# Side-chain swaps in a nanobody against a DUF2624 protein

The target is a DUF2624 domain-containing protein from Bacillales, possibly one domain of a longer chain. Its site is largely helical and combines aromatic and aliphatic side chains with several polar ones.

Target sequence: MNPFVQQFINQKLKTITVDELLKHAKNYNINLSQAEAAKIITILKAEKNISIDNDEQHRNIIKKIGKEVNVNLAKKANELLRQFKK

Starting nanobody: DVQLVESGGGLVQPGGSLRLSCAASGFTFRTFKLGWFRQAPGKEREFIGAILPGGNPTYYEVSEKGRFTISRDNSKNTLYLQMNSLRPEDTAVYYCAATLRIFNLDNYDYWGQGTLVTVSS

Co-folded model of the target and the binder:
């Protein structure tokens, strides 16, 4: 576990706004509407703690994105997450 | 083609300061985790620290005692290492590195060629 990255992710998720998520997504060439970004934030904030090492938690988050937002976005989010975890 | 080019190395007296630069091209700079490493003659490459994407928090490995500061300028695609209170044991070739593997602290995919820093009277 990388406690520095873990703490950074936890702090970021506590304060992330729709505008911030849209900017980050654009940096990774992922197009989000404001409505889609709001849904993703709701899904992420439903988790008490997101662990960078918890693959089951990550799969469940991606699954919720596919069901509650759209499948193509879930595929893109999963690919990005895979790159981060390499 | 991904390129990282370090500059700013040279000869400096003990107690002096240097600022190293790492000019980057061929990738979306602001989305990459960036790091500094060094390798002294006859030693293994040593991780100095990293800066997360978007000018986010920095991490420093090892007993630098606040002497080194990592920063980035996304508008110039440039990573910096400010080194103060330099000592002879800081003599090394300094490398910058970049990766999208954000969750790993010291694993990097792209490397510069290095710039030599010599700290000597």
């Amino acid at each position: 576990m990388n406690p520095f990255v873990q703490q950074f992710i936890n702090q970021k998720l506590k304060t992330i706004t729709v505008d911030e998520l849209l900017k980050h997504a654009k940096n990774y060439n992922i197009n989000l509407s404001q409505a889609e970004a709001a849904k993703i934030i709701t899904i992420l904030k439903a988790e008490k703690n997101i662990s960078i090492d918890n693959d089951e938690q990550h799969r469940n988050i991606i699954k919720k994105i596919g069901k509650e937002v759209n499948v193509n976005l879930a595929k893109k989010a999963n690919e990005l997450l895979r790159q981060f975890k390499k | 083609d991904v390129q990282l080019v370090e500059s700013g190395g040279g000869l400096v007296q003990p107690g002096g300061s240097l600022r190293l630069s790492c000019a980057a091209s061929g990738f979306t700079f602001r989305t990459f985790k960036l790091g500094w490493f060094r390798q002294a003659p006859g030693k293994e490459r040593e991780f100095i620290g990293a800066i997360l994407p978007g000018g986010n928090p920095t991490y420093y490995e090892v007993s630098e005692k606040g002497r080194f500061t990592i920063s980035r300028d996304n508008s110039k695609n440039t990573l910096y290492l400010q080194m103060n209170s330099l000592r002879p044991e800081d003599t090394a070739v300094y490398y910058c590195a970049a990766t999208l593997r954000i969750f790993n602290l010291d694993n990097y995919d792209y490397w510069g060629q290095g710039t030599l820093v010599t700290v000597s009277s």

Numbering is sequential along each chain and follows no antibody scheme. Initially, the binder's CDR1 meets target Asn27 and Tyr28, CDR2 covers target Phe4 and Phe8, and CDR3 forms backbone hydrogen bonds with target Phe84. All structures and changes in binding are computed, not measured. Each variant derives from, and is compared with, the best design so far, called the template.

## Thr31 to Leu and Asp109 to Ala

Binder Thr31 in CDR1 rests against target Asn27 and Tyr28, while Asp109 in CDR3 has no stable contact. The variant is predicted to bind far more weakly. No reliable pose emerges, and neither swap can be blamed alone.

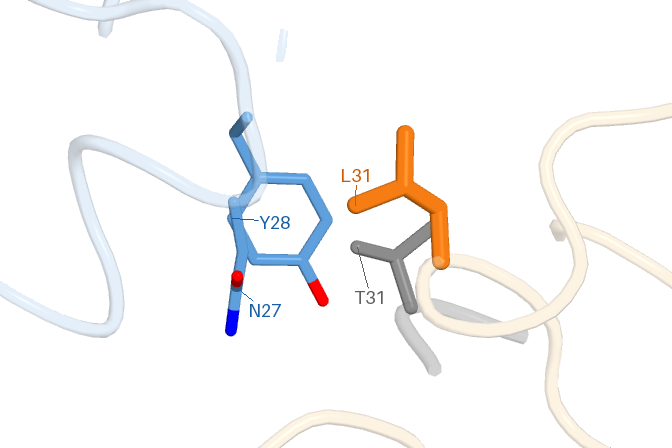
Thr31 to Leu beside target Asn27 and Tyr28, with the old side chain gray, the new one orange and target residues blue. In every panel, a dashed line is a polar contact in that particular model; the description keeps to bonds found in a majority of the models.

## Gly54 to Leu

Binder Gly54 in CDR2 makes no lasting contact. Leucine brings a predicted gain and enters the template. It reaches target Phe8 and His24, probably burying surface that glycine leaves uncovered.

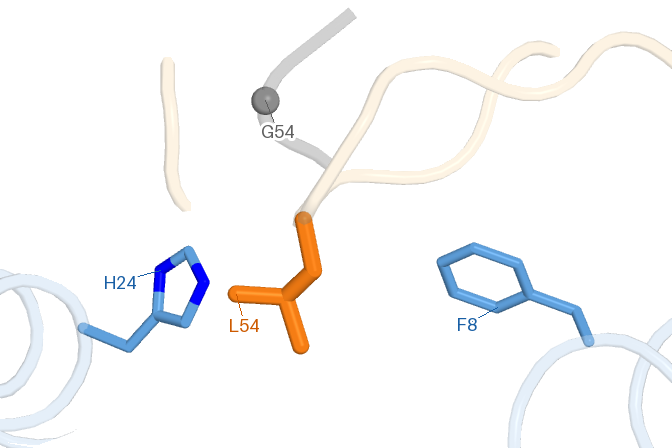
Gly54 to Leu beside target Phe8 and His24, with the old binder laid onto the new pose.

## Leu100 to Trp

In CDR3, binder Leu100 only grazes target Tyr28, Gln83 and Phe84. The tryptophan variant ranks lower. Its ring packs against all three and target Leu80, and binder Leu54 gains target Tyr28, so the contacts do not explain the loss.

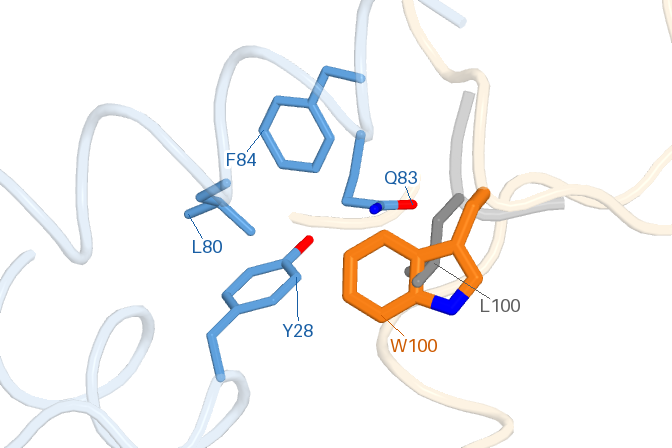
Leu100 to Trp among target Tyr28, Leu80, Gln83 and Phe84.

## Thr58 to Tyr and Phe103 to Trp

Binder Thr58 in CDR2 brushes target Phe4. Binder Phe103 in CDR3 sits among target Ile52, Leu81, Phe84 and Lys85, sharing a backbone hydrogen bond with Phe84. Predicted binding is greatly reduced.

Tyr58 remains marginal. Trp103 keeps the old contacts, reaches target Ile9 and hydrogen-bonds to the target's Ile52 backbone, while binder Leu54 loses target Phe8. The larger ring may shift the binder, although its effect is not isolated.

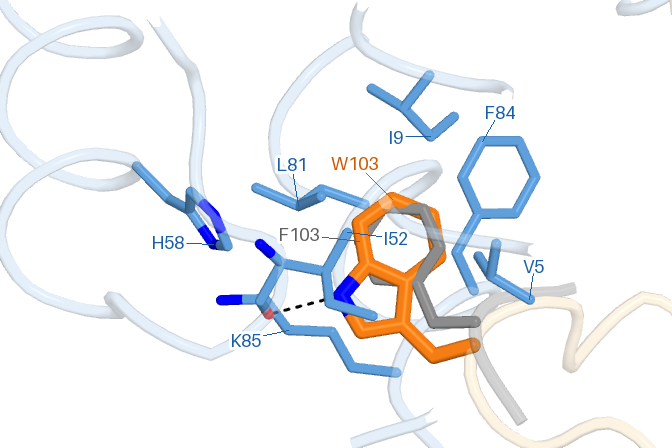
Phe103 to Trp among target Ile9, Ile52, Leu81, Phe84 and Lys85.

## Thr31 to Val and Leu100 to Ile

In this template, binder Thr31 touches target Asn27 and Tyr28 and has a backbone hydrogen bond to the latter. Binder Leu100 skims target Tyr28, Gln83 and Phe84. The pair gives a predicted loss. Ile100 stays peripheral, while Val31 keeps the packing without the bond. Threonine's hydroxyl may matter, but either swap could be responsible.

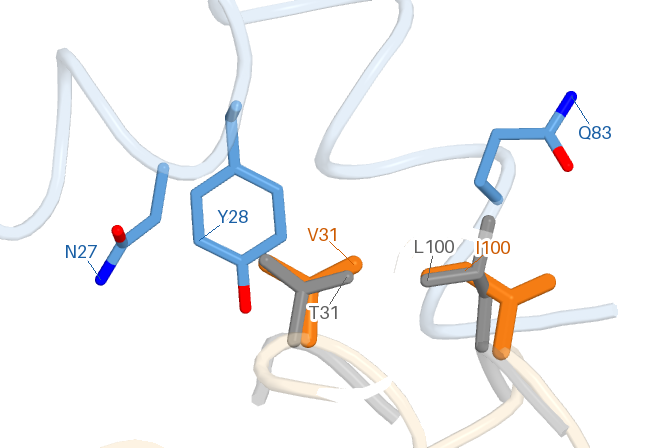
Thr31 to Val and Leu100 to Ile near target Asn27, Tyr28 and Gln83.

## Leu54 to Tyr and Leu105 to Asn

Binder Leu54 contacts target Phe8 and His24, and Leu105 in CDR3 covers target Asn2, Phe4 and Val5. This variant is predicted to bind far worse and has no dependable pose. Crowding at 54 and lost hydrophobic contact at 105 are both plausible causes.

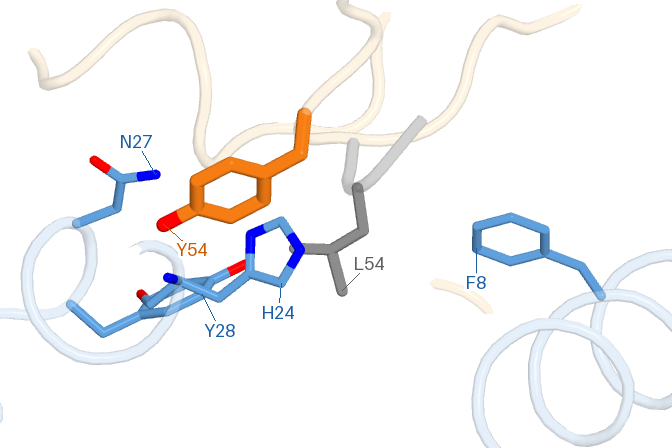
Leu54 to Tyr, laid onto the earlier design's pose, near target Phe8, His24, Asn27 and Tyr28.

## Thr31 to Leu

Leucine now replaces binder Thr31, beside target Asn27 and Tyr28, as a single swap. The predicted loss is large. Leu31 touches both residues, but the backbone hydrogen bond disappears and binder Leu54 leaves target Phe8. A larger, nonpolar side chain seems to fit poorly here.

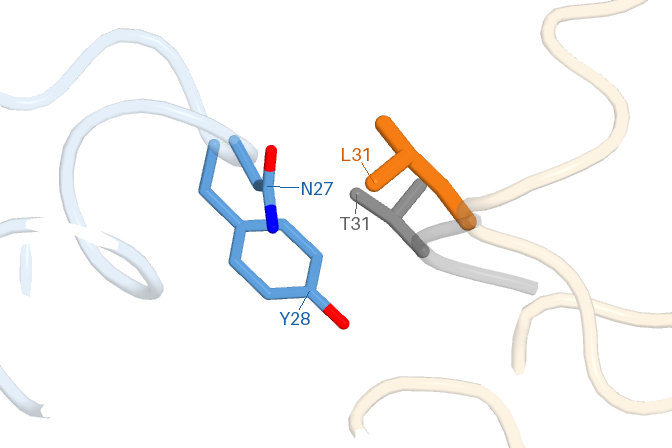
Thr31 to Leu against target Asn27 and Tyr28.

## Thr31 to Glu

Glutamate introduces a charge where binder Thr31 meets target Asn27 and Tyr28. Predicted binding is reduced. Glu31 retains the packing and backbone bond while adding hydrogen bonds to target His24, Asn27 and Tyr28. These may not repay the cost of removing water from a carboxylate.

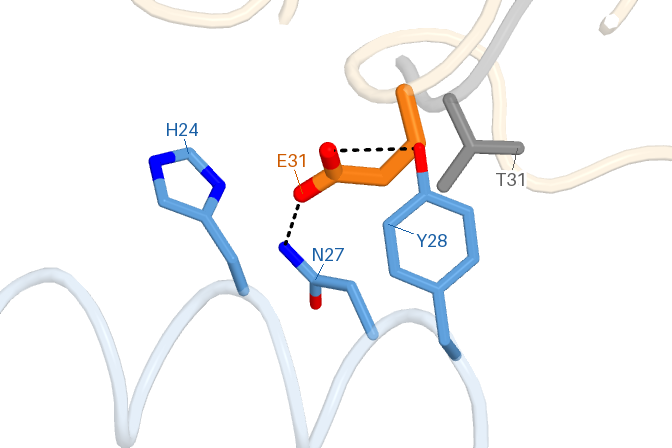
Thr31 to Glu with target His24, Asn27 and Tyr28.

## Tyr59 to Phe

Binder Tyr59 in CDR2 lies against target Asn2 and Phe4 and hydrogen-bonds to Asn2. Without its hydroxyl, the design is predicted to bind more weakly. Phe59 touches target Met1 and Phe4, the bond is gone, and binder Leu52 and Pro57 both lose target Phe4. The hydroxyl probably helps position CDR2.

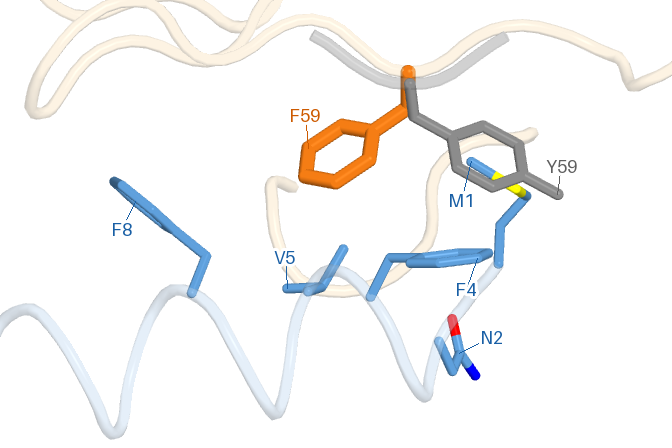
Tyr59 to Phe near target Met1, Asn2 and Phe4.

## Arg101 to Pro and Ile102 to Tyr

In CDR3, binder Arg101 contacts target Lys86 and binder Ile102 contacts target Phe84, each hydrogen-bonding to its partner's backbone. The variant ranks far lower, with no trustworthy pose. Proline could distort the loop, or tyrosine could be too bulky.

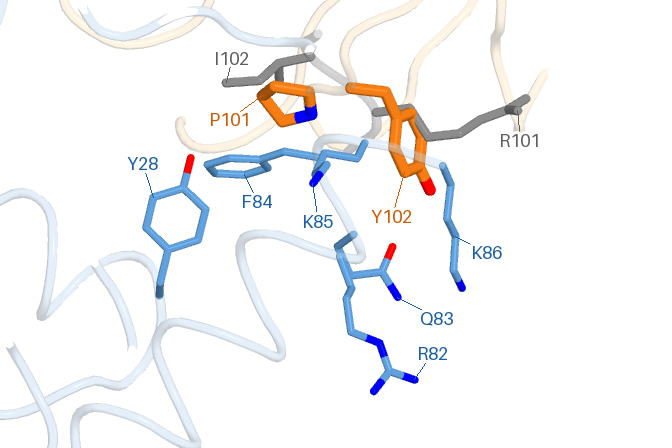
Arg101 to Pro and Ile102 to Tyr, laid onto the earlier design's pose, near target Tyr28, Phe84 and Lys86.

## Thr31 to Trp

The largest side chain replaces binder Thr31 next to target Asn27 and Tyr28. A predicted loss follows. Trp31 keeps both interactions with Tyr28 but trades packing against Asn27 for a hydrogen bond to its backbone. Binder Arg30 gains hydrogen bonds to target Asn27 and Asn29, and binder Leu54 reaches target Tyr28. Accommodating the ring may cost more than these contacts return.

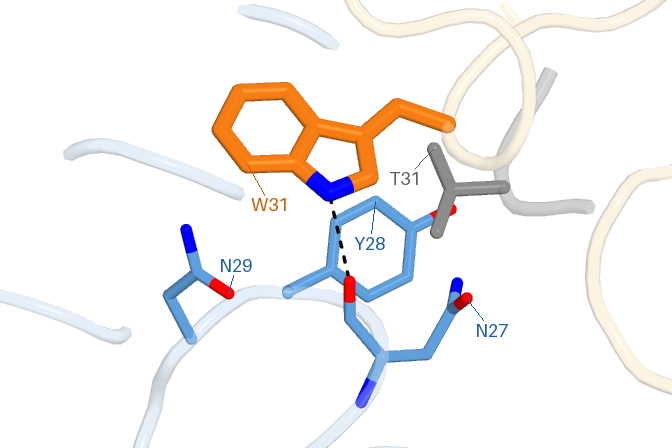
Thr31 to Trp beside target Asn27, Tyr28 and Asn29.

## Pro57 to Tyr

Binder Pro57 in CDR2 leans on target Phe4 and Phe8. With tyrosine, predicted binding is sharply reduced and the binder cannot be placed with confidence. Proline's compact, rigid ring probably shapes the loop against these aromatics.

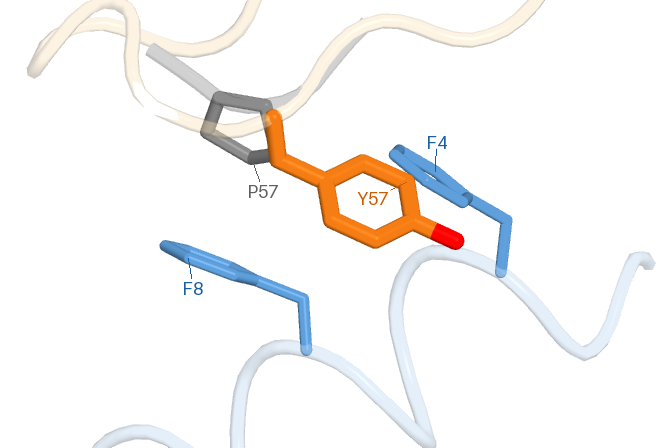
Pro57 to Tyr, laid onto the earlier design's pose, beside target Phe4 and Phe8.

## Ile102 to Leu and Asp106 to Lys

Binder Ile102 packs and pairs backbones with target Phe84, whereas Asp106, also in CDR3, has no persistent contact. The variant is predicted to bind more tightly and becomes the template.

Leu102 keeps the same interactions, and Lys106 likewise finds no stable partner. Binder Leu54 gains a backbone hydrogen bond to target Lys12 but loses target Phe8. Either side-chain fit or altered charge could underlie the gain.

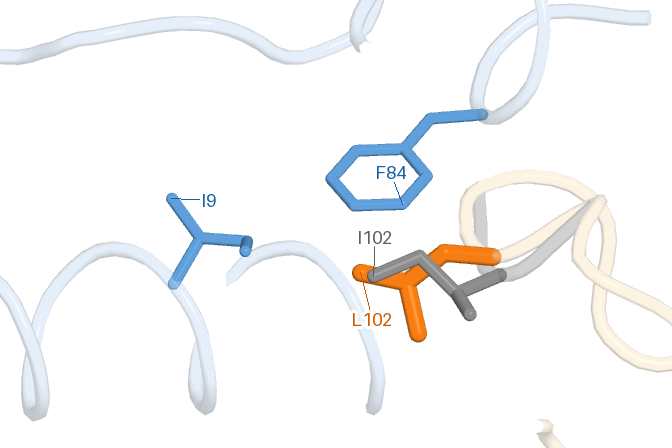
Ile102 to Leu with target Ile9 and Phe84.

## Leu52 to Phe and Asn104 to Ser

Binder Leu52 in CDR2 contacts target Phe4 and Phe8, and binder Asn104 in CDR3 just reaches target Phe84. Predicted binding is improved, and both swaps are carried forward.

Phe52 keeps both aromatic partners and adds target Val5, which Ser104 also grazes. Binder Leu54 now packs against target Phe8 and Lys12, while binder Pro57 loses target Phe4. Fuller coverage of this hydrophobic patch is a likely reason, though serine may contribute.

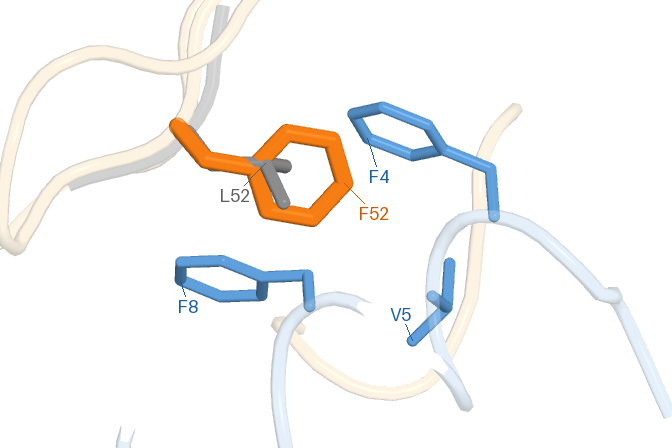
Leu52 to Phe against target Phe4, Val5 and Phe8.

## Thr31 to Leu and Pro57 to Ala

Binder Thr31 still meets target Asn27 and Tyr28, and binder Pro57 rests on target Phe8. The combination ranks lower. Both positions keep their packing partners, and binder Arg30 gains a hydrogen bond to target Asn27. However, the backbone bond to target Tyr28 is lost, and binder Leu54 leaves target Phe8. Bulk at 31 or a looser CDR2 may be responsible.

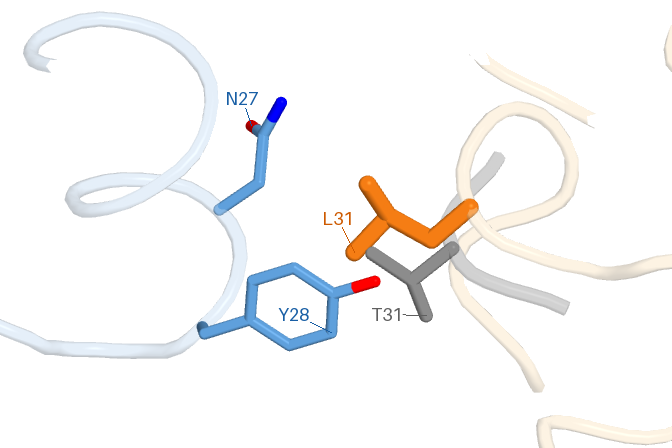
Thr31 to Leu near target Asn27 and Tyr28.

## Thr31 to Leu in the updated template

Here only binder Thr31, against target Asn27 and Tyr28, is swapped. The variant is predicted to bind worse. Leu31 again keeps the packing without the backbone bond, and binder Arg30 loses target Asn27. The series suggests that this position suits a small, polar residue.

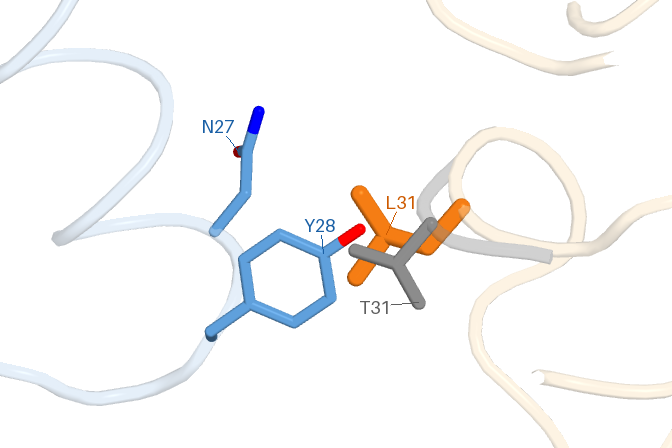
Thr31 to Leu alongside target Asn27 and Tyr28.

## Arg30 to Tyr and Pro57 to Ile

Binder Arg30 in CDR1 touches target Asn27, and binder Pro57 touches target Phe8. The result is a predicted loss. Both contacts persist and Ile57 adds target Phe4, but binder Leu54 loses target Phe8. Removing proline may reshape CDR2, although the two effects cannot be separated.

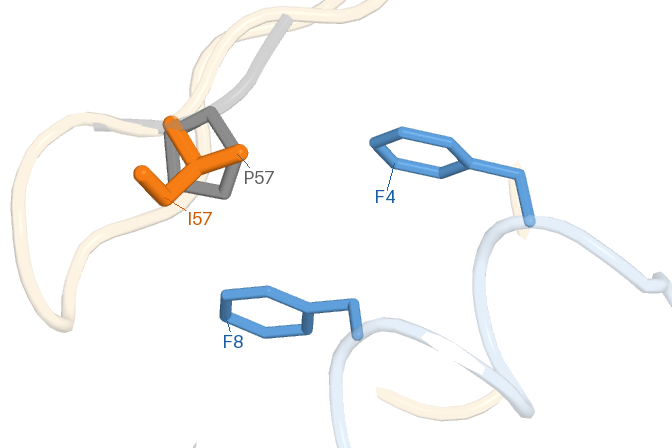
Pro57 to Ile beside target Phe4 and Phe8.

## What the target wants from a binder

The best design carries Gly54 to Leu, Ile102 to Leu, Asp106 to Lys, Leu52 to Phe and Asn104 to Ser. It is predicted to bind far more tightly than the start, with a confidently modelled interface.

Final nanobody: DVQLVESGGGLVQPGGSLRLSCAASGFTFRTFKLGWFRQAPGKEREFIGAIFPLGNPTYYEVSEKGRFTISRDNSKNTLYLQMNSLRPEDTAVYYCAATLRLFSLKNYDYWGQGTLVTVSS

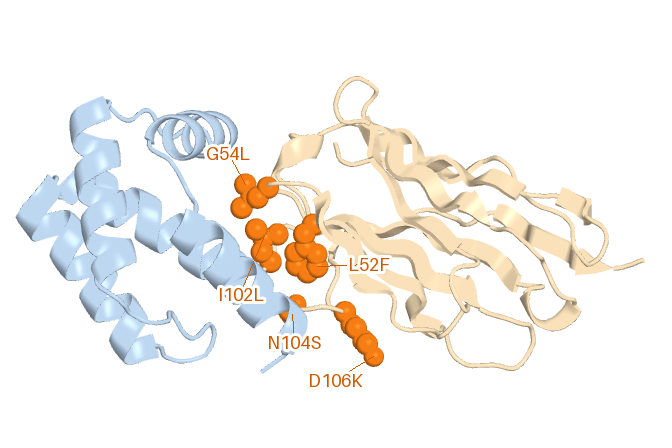
The final complex, with the target pale blue, the binder pale orange and side chains that differ from the start as orange spheres.

In CDR2, the predictions favor hydrophobic coverage of target Phe4, Val5 and Phe8, using an aromatic ring at binder position 52, proline at 57 and tyrosine, with its hydroxyl, at 59. Leucine at 54, the only gain traced to a single swap, extends this surface to target Lys12 and His24.

In CDR3, they favor binder Leu102 and Phe103 bonded to the backbone of target Phe84, with the ring of Phe103 among target Ile9, Ile52 and Leu81. Binder Arg101 and Leu105 flank this pair, contacting target Lys86 and Asn2 respectively. In CDR1, they favor Arg30 beside target Asn27 and the small, polar Thr31 against target Asn27 and Tyr28.

The predictions disfavor larger or charged residues at binder position 31, tryptophan at 100 and replacement of Pro57. Proline at 101, tyrosine at 54 or 102, tryptophan at 103 and asparagine at 105 are also suspect, though tested only in pairs. Several lower-ranked variants add contacts, so fit appears to matter more than how much a side chain touches.